# Designing a minibinder against sporulation initiation phosphotransferase F

The target is sporulation initiation phosphotransferase F from Planctomycetia.

Target sequence: MTLTPQTPPRALIAEDDPALADVLKLAFTRKGFQTKVFRNGRDALAAAAAESWDVVCSDYQMPHVNGEQLLTGVRASETSRHAVCILCSAKSYELNCERMARELNLHAIFYKPFSLAEITESAQQGLASRAPVA

Starting binder sequence: MSERLKELVELMQERFGEKQFYENSIIYIRYGPGNGEFGDFLDLPEEELSERAQAFLESLSDEDLDIYIEFYEERQKAAAQ

Folding the sequences together gives this model.
């Protein structure tokens, strides 16, 4: 076997704003992620439990199931508990976001407005650190 | 300043006009998730909104600009149909 294509990493994006969700999907897809967007935390949490995800990128404020509840569920799931978790938030929630990062082992926090190139690069760096396979 | 930033600004201004440009340059901040999300821009004077939107746009890398240009081009095509 000379070269075998790697299975593309799978990214779950939880973002209830349609425009931001679409541009995040475009950004992750351009980096080679197999990307799925969920416009609310409830559907995102169900997906995290049903399938294995390599990256979970969640907004902080979402109706019903918010980012803290979603990422807590991701860490409790058998399928996705090792995902690289990235939190997006308004700066006003910084203290809560920093607490969440410690408690849930978040890879990174991005405060709005943020660079799409930087968040997707951070996800790739997190994957490279996470999965040392011999 | 950059040619790619000029292209993005033209796409946004053509589709949304100058006032809508401010609102749409910060739309993902303003319409981000949840109650109590403050787009820090919502209560600012219009000239201050322009300065912050311009600073954000000028901070974008070439990769960021390529992503936004593709995004707005696809939306422009969809609106024309």
């Amino acid at each position: 076997m000379t070269l075998t294509p790697q299975t593309p990493p799978r990214a779950l994006i939880a973002e209830d704003d349609p425009a931001l969700a679409d541009v995040l999907k475009l950004a992750f897809t351009r980096k080679g992620f197999q990307t799925k967007v969920f416009r609310n935390g409830r559907d995102a949490l169900a997906a995290a439990a049903a399938e294995s995800w390599d990256v979970v990128c969640s907004d902080y404020q979402m109706p019903h199931v918010n980012g803290e509840q979603l990422l807590t569920g991701v860490r409790a799931s058998e399928t996705s508990r090792h995902a690289v978790c990235i939190l997006c938030s308004a700066k006003s929630y910084e203290l809560n976001c920093e607490r969440m990062a410690r408690e849930l082992n978040l890879h990174a926090i991005f405060y709005k407005p943020f660079s799409l190139a930087e968040i997707t690069e951070s996800a790739q760096q997190g994957l490279a650190s996470r999965a040392p396979v011999a | 300043m950059s040619e790619r930033l000029k292209e993005l600004v033209e796409l946004m201004q053509e589709r949304f006009g100058e006032k809508q440009f401010y609102e749409n340059s910060i739309i993902y901040i303003r319409y981000g998730p949840g109650n109590g999300e403050f787009g820090d821009f919502l209560d600012l004077p219009e000239e201050e909104l322009s300065e912050r939107a311009q600073a954000f746009l000028e901070s974008l890398s070439d990769e960021d600009l390529d992503i936004y240009i593709e995004f707005y081009e696809e939306r422009q095509k969809a609106a024309a149909q």

All structures and binding effects described here are computed predictions, and none has been measured.

## Step 1. Y28F and I29M

With Y28F and I29M in binder helix 2, predicted binding is essentially unchanged. Both original residues rest against target P113, and Y28 also meets target L20. Neither replacement holds a steady contact, but the binder shifts and its D40 hydrogen-bonds to the backbone of target K91, which may compensate. The starting design remains the parent sequence.

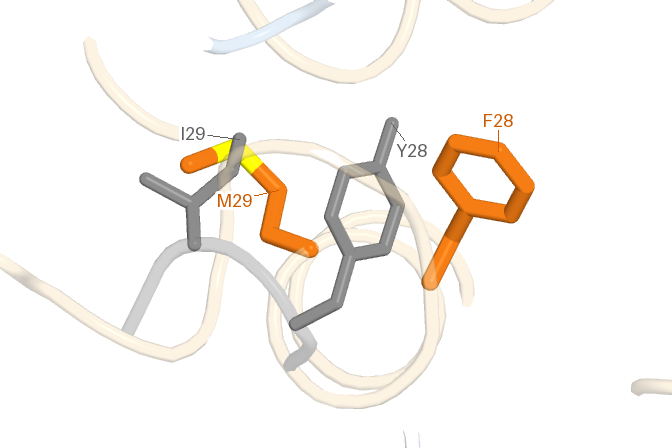
Y28F and I29M, with the old binder laid onto the new pose, old side chains gray and new ones orange; target residues, blue in close-ups, are too distant to appear. Dashes in these pictures mark polar contacts in a single prediction; a bond that most other predictions lack is treated as absent in the text.

## Step 2. F38L, E63W and D64R

F38L, E63W and D64R cause a large predicted loss and are discarded. Binder F38 has no steady contact, but in helix 5, E63 forms a salt bridge with target K31, and D64 hydrogen-bonds to target S115 and the backbone of L116 and A117. Aspartate suits the exposed amides at the start of a helix, whereas arginine does not, which may explain why the variant cannot be placed reliably.

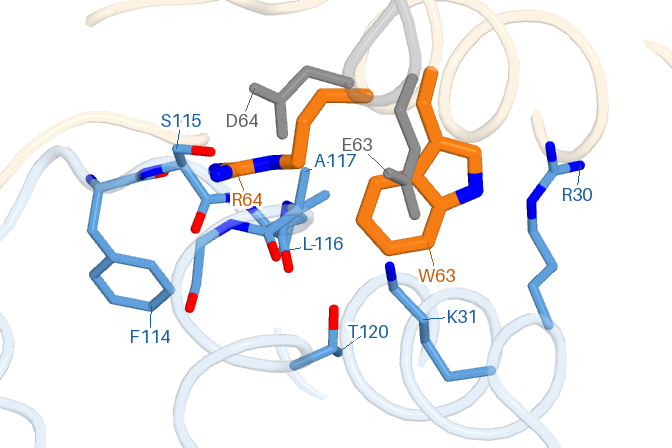
E63W and D64R laid onto the earlier pose, near target K31, S115, L116 and A117.

## Step 3. S61N, Y68F and F71Y

The variant carrying S61N, Y68F and F71Y comes out behind in the prediction. Binder residue 61 stays peripheral, and residue 68 still lies against target V23 and L116. Residue 71 keeps target D22 and V23 but loses A19 as the pose shifts. Its added hydroxyl may fit poorly, although no mutation is isolated. The parent sequence stands.

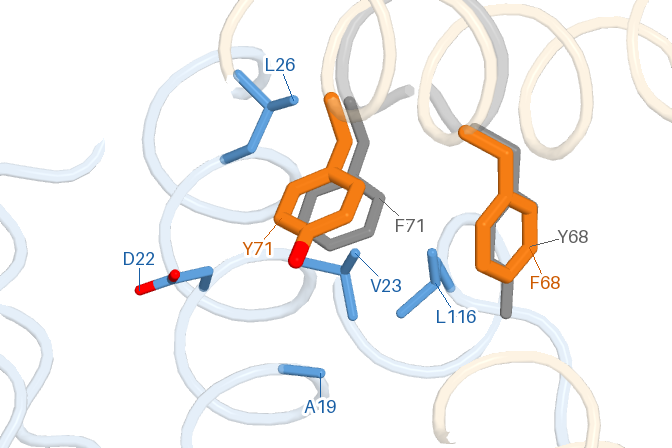
F71Y and Y68F beside target A19, D22, V23 and L116.

## Step 4. Y28I, I67Y and Y68F

Together, Y28I, I67Y and Y68F are predicted to be severely damaging and are not kept. No dependable complex emerges. In the parent sequence, I67 nestles among target L26, A27, R30 and L116, where tyrosine may be too bulky. Disturbed packing at binder positions 28 and 68 could also contribute.

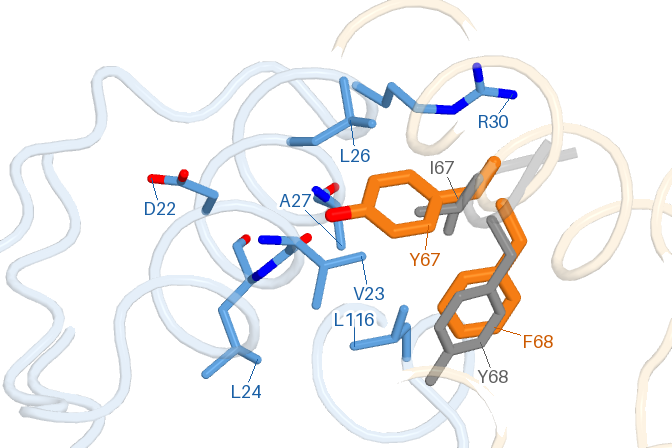
I67Y and Y68F laid onto the earlier pose, near target V23, L26, A27 and L116.

## Step 5. R30A and N35T

The binder mutations R30A and N35T bring a predicted gain and enter the parent sequence. Neither original residue contacts the target steadily, nor does T35, and A30 only grazes target K112 and P113. However, the binder repositions, bringing its I29 against target V23 and its Y31 against target P113. Removing a long, positive side chain near a target lysine may permit this closer approach.

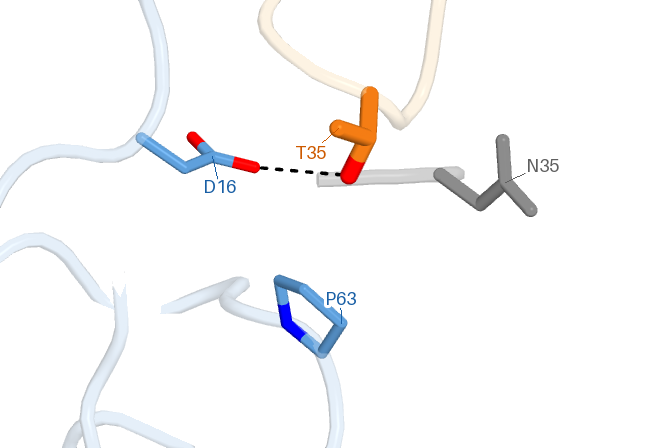
N35T near target D16 and P63, with the old binder laid onto the new pose.

## Step 6. D40M, S61M and E74Y

On introducing D40M, S61M and E74Y, predicted affinity falls sharply, so the parent sequence is retained. Binder D40 has no lasting contact, while S61 and E74 merely brush target A117 and L26, respectively. These sparse contacts do not explain why the variant lacks a well-defined binding mode.

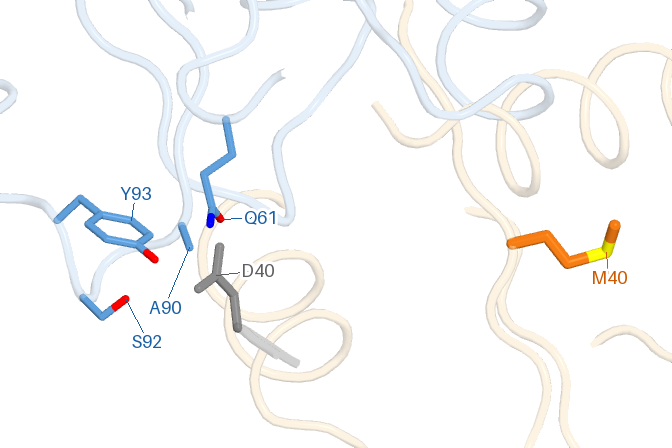
D40M laid onto the earlier pose, near target Q61, A90, S92 and Y93.

## Step 7. E63D, Y68S and E70I

E63D, Y68S and E70I greatly reduce predicted binding and are dropped. The variant's placement is uncertain, but the old contacts suggest reasons. A shorter acid at binder position 63 may struggle to reach target K31, serine cannot cover target V23 and L116 as tyrosine does, and isoleucine cannot replace the salt bridge from E70 to target R30.

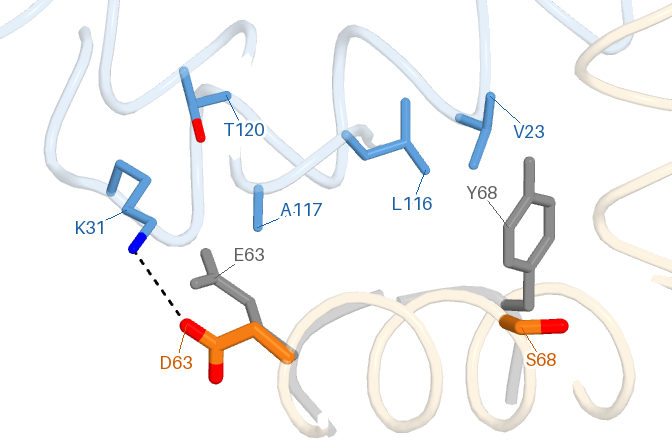
E63D and Y68S with target V23, K31, L116 and A117.

## Step 8. N24Y, I29L and F56Y

The combination of N24Y, I29L and F56Y is predicted to be advantageous and is carried forward. Binder residue 24 has no steady contact in either form, and residue 29 goes from touching target A19, L20 and V23 to A19 alone. Residue 56 stays against target P113 and exchanges packing on target F114 for a hydrogen bond to its backbone. That bond is a plausible, though unisolated, source of the gain.

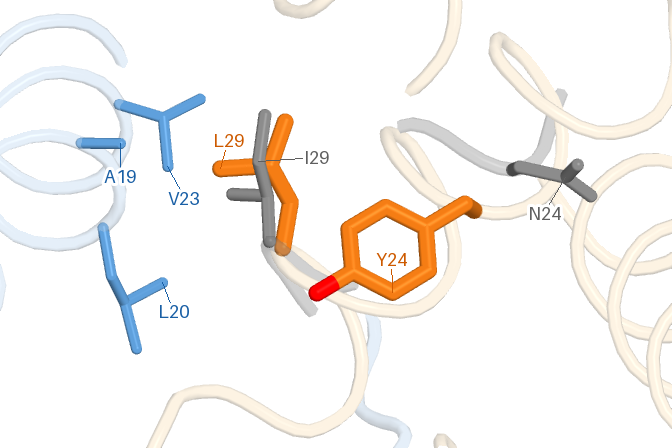
I29L and N24Y with target A19, L20 and V23.

## Step 9. E63K, I67E and F71V

With E63K, I67E and F71V, the design comes out far behind in the prediction and is set aside. It finds no convincing orientation. Lysine replaces the acidic partner of target K31, glutamate brings charge to the nonpolar patch around target A27 and L116, and valine offers target D22 and V23 less surface than phenylalanine. Any of these could be responsible.

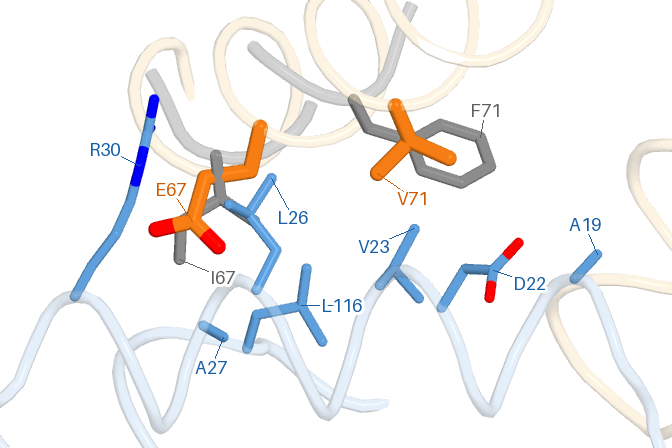
I67E and F71V among target D22, V23, A27 and L116.

## Step 10. Y28K, I67L and E70Y

Y28K, I67L and E70Y produce a large predicted loss, leaving the parent sequence as it is. Binder residue 28 trades a hydrogen bond with target D17 for a salt bridge, and L67 keeps the neighbours of isoleucine. Y70 still meets target L26 but forfeits the salt bridge to target R30. The new charge pair apparently cannot offset this loss or the altered side-chain shapes.

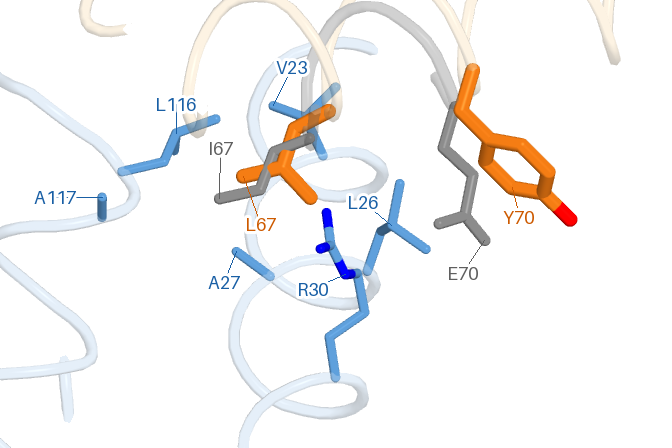
I67L and E70Y beside target L26, A27, R30 and L116.

## Step 11. G36K, G39Q and D40E

After G36K, G39Q and D40E, predicted binding is improved, and the variant becomes the parent sequence. None of these binder positions touches the target steadily before or after, so contacts offer no explanation. Replacing flexible glycines may stabilize helix 3, where all three lie.

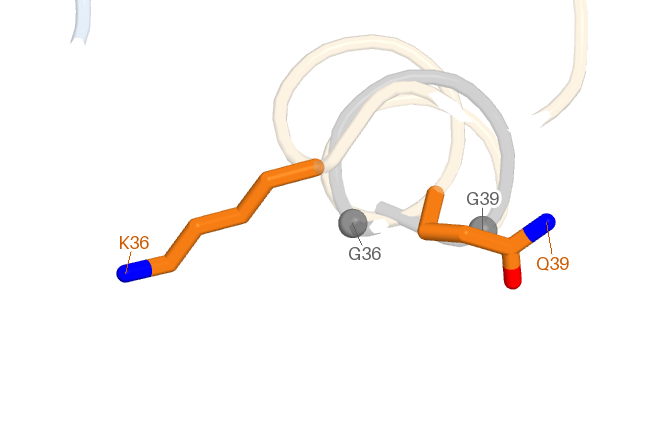
G36K and G39Q, with no target residue near enough to draw.

## Step 12. E63Y, D64L and F71M

E63Y, D64L and F71M are predicted to be highly damaging and are rejected. The complex is no longer modelled with confidence. The binder loses the acids that engage target K31 and the S115 to A117 segment, along with the ring against target D22 and V23. Leucine's side chain cannot accept hydrogen bonds, so the result again suggests a need for aspartate at position 64.

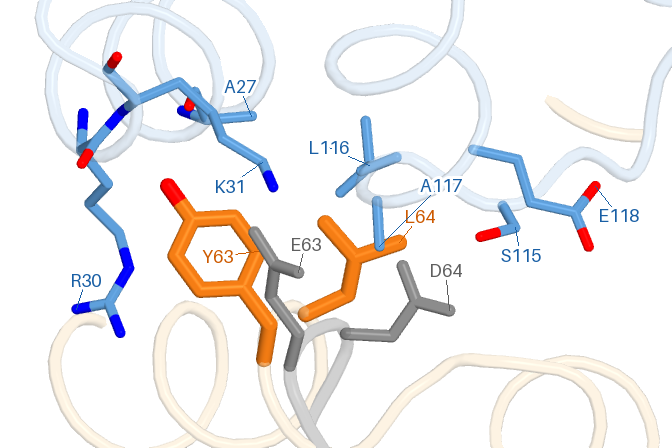
D64L and E63Y laid onto the earlier pose, near target K31, S115, L116 and A117.

## Step 13. D66N, I67L and E70L

With D66N, I67L and E70L, predicted affinity falls, and the parent sequence is kept. Binder residue 66 loses a glancing contact with target R30, while L67 preserves packing against target L26, A27 and L116. L70 leaves target L26 and touches R30 without a salt bridge. Losing negative charge near that arginine is a likely cause, but I67L, also present in step 10, cannot be excluded.

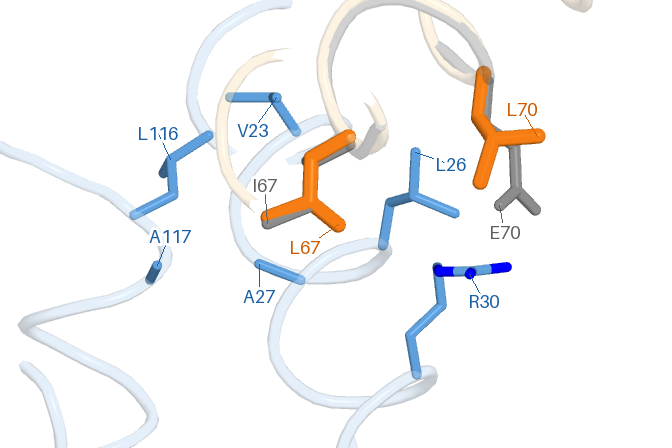
I67L and E70L with target L26, A27, R30 and L116.

## Step 14. D64Q, I67W and R75Y

D64Q, I67W and R75Y leave predicted binding much reduced and are not adopted. No reliable arrangement is found. Glutamine lacks the charge that D64 presents to the target backbone, tryptophan may crowd target A27 and L116, and tyrosine cannot reproduce the salt bridge between binder R75 and target D22.

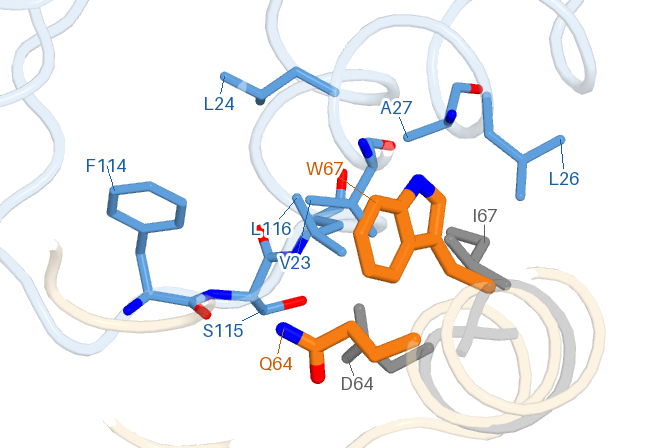
I67W and D64Q laid onto the earlier pose, near target L26, A27, S115 and L116.

## Step 15. E18S, F41L and D43A

The E18S, F41L and D43A variant comes out ahead in the prediction and replaces the parent sequence. These binder positions make no steady target contact in either form. The only new feature puts binder E63 near the like charge of target E121, so the contacts do not account for the gain.

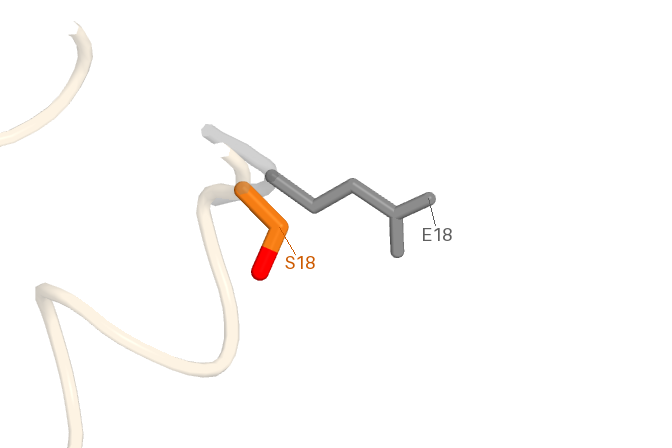
E18S, with no target residue close enough to show.

## Step 16. Y31S, Y56I and I67D

Y31S, Y56I and I67D give a large predicted loss and are discarded. The binder's position becomes uncertain. The mutations remove both tyrosine rings from target P113, together with the hydroxyl able to bond to the backbone of target F114. Aspartate is also probably a poor substitute for isoleucine against nonpolar target A27 and L116.

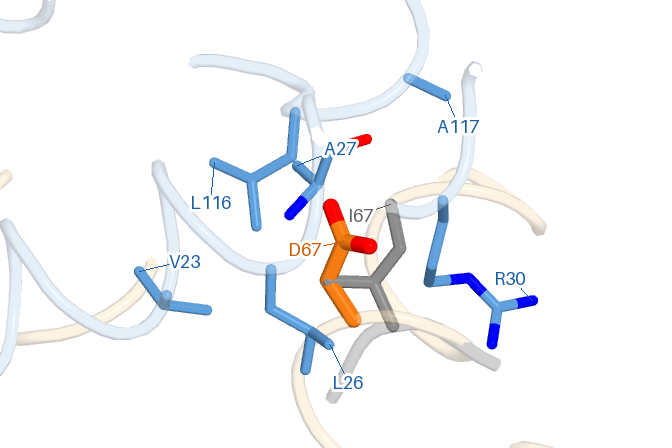
I67D laid onto the earlier pose, near target L26, A27, R30 and L116.

## What the predictions favor

The best design arises in step 15 and comes out far ahead of the start in the prediction, with a confidently modelled interface. It carries E18S, N24Y, I29L, R30A, N35T, G36K, G39Q, D40E, F41L, D43A and F56Y.

Final binder sequence: MSERLKELVELMQERFGSKQFYEYSIIYLAYGPGTKEFQELLALPEEELSERAQAYLESLSDEDLDIYIEFYEERQKAAAQ

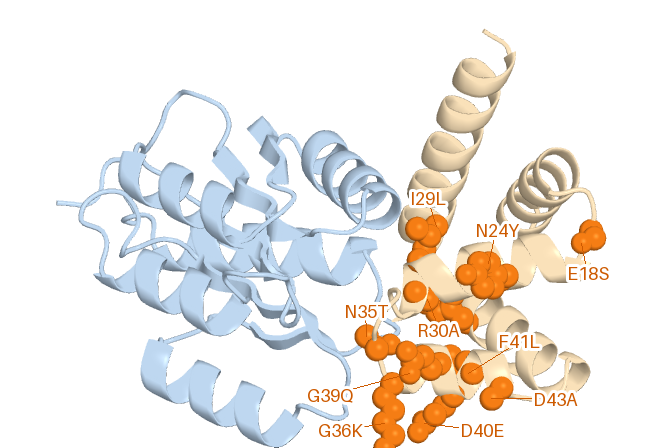
The final complex, with the target pale blue, the binder pale orange and side chains that differ from the start as orange spheres.

The predictions favor preserving the contact face of binder helix 5. Its I67, Y68 and F71 supply a branched aliphatic side chain and aromatic rings to cover target V23, A27 and L116. Around them, binder D64 hydrogen-bonds to target S115 to A117, while E63, E70 and R75 pair with target K31, R30 and D22, respectively.

Elsewhere, the favored binder sets a small A30 and aromatic Y31 and Y56 against target P113, with Y56 bonding to the neighbouring backbone. Its Y28 and E37 hydrogen-bond to target D17 and S92, respectively, and its nonpolar L29 meets target A19 and L20 in the final model.

Because mutations are tested in groups, individual preferences remain inferences. Overall, the predictions favor refining the binder around an intact helix 5, while avoiding charged or bulky residues at position 67, loss of the rings at 68 and 71, and removal of the acids at 63, 64 and 70.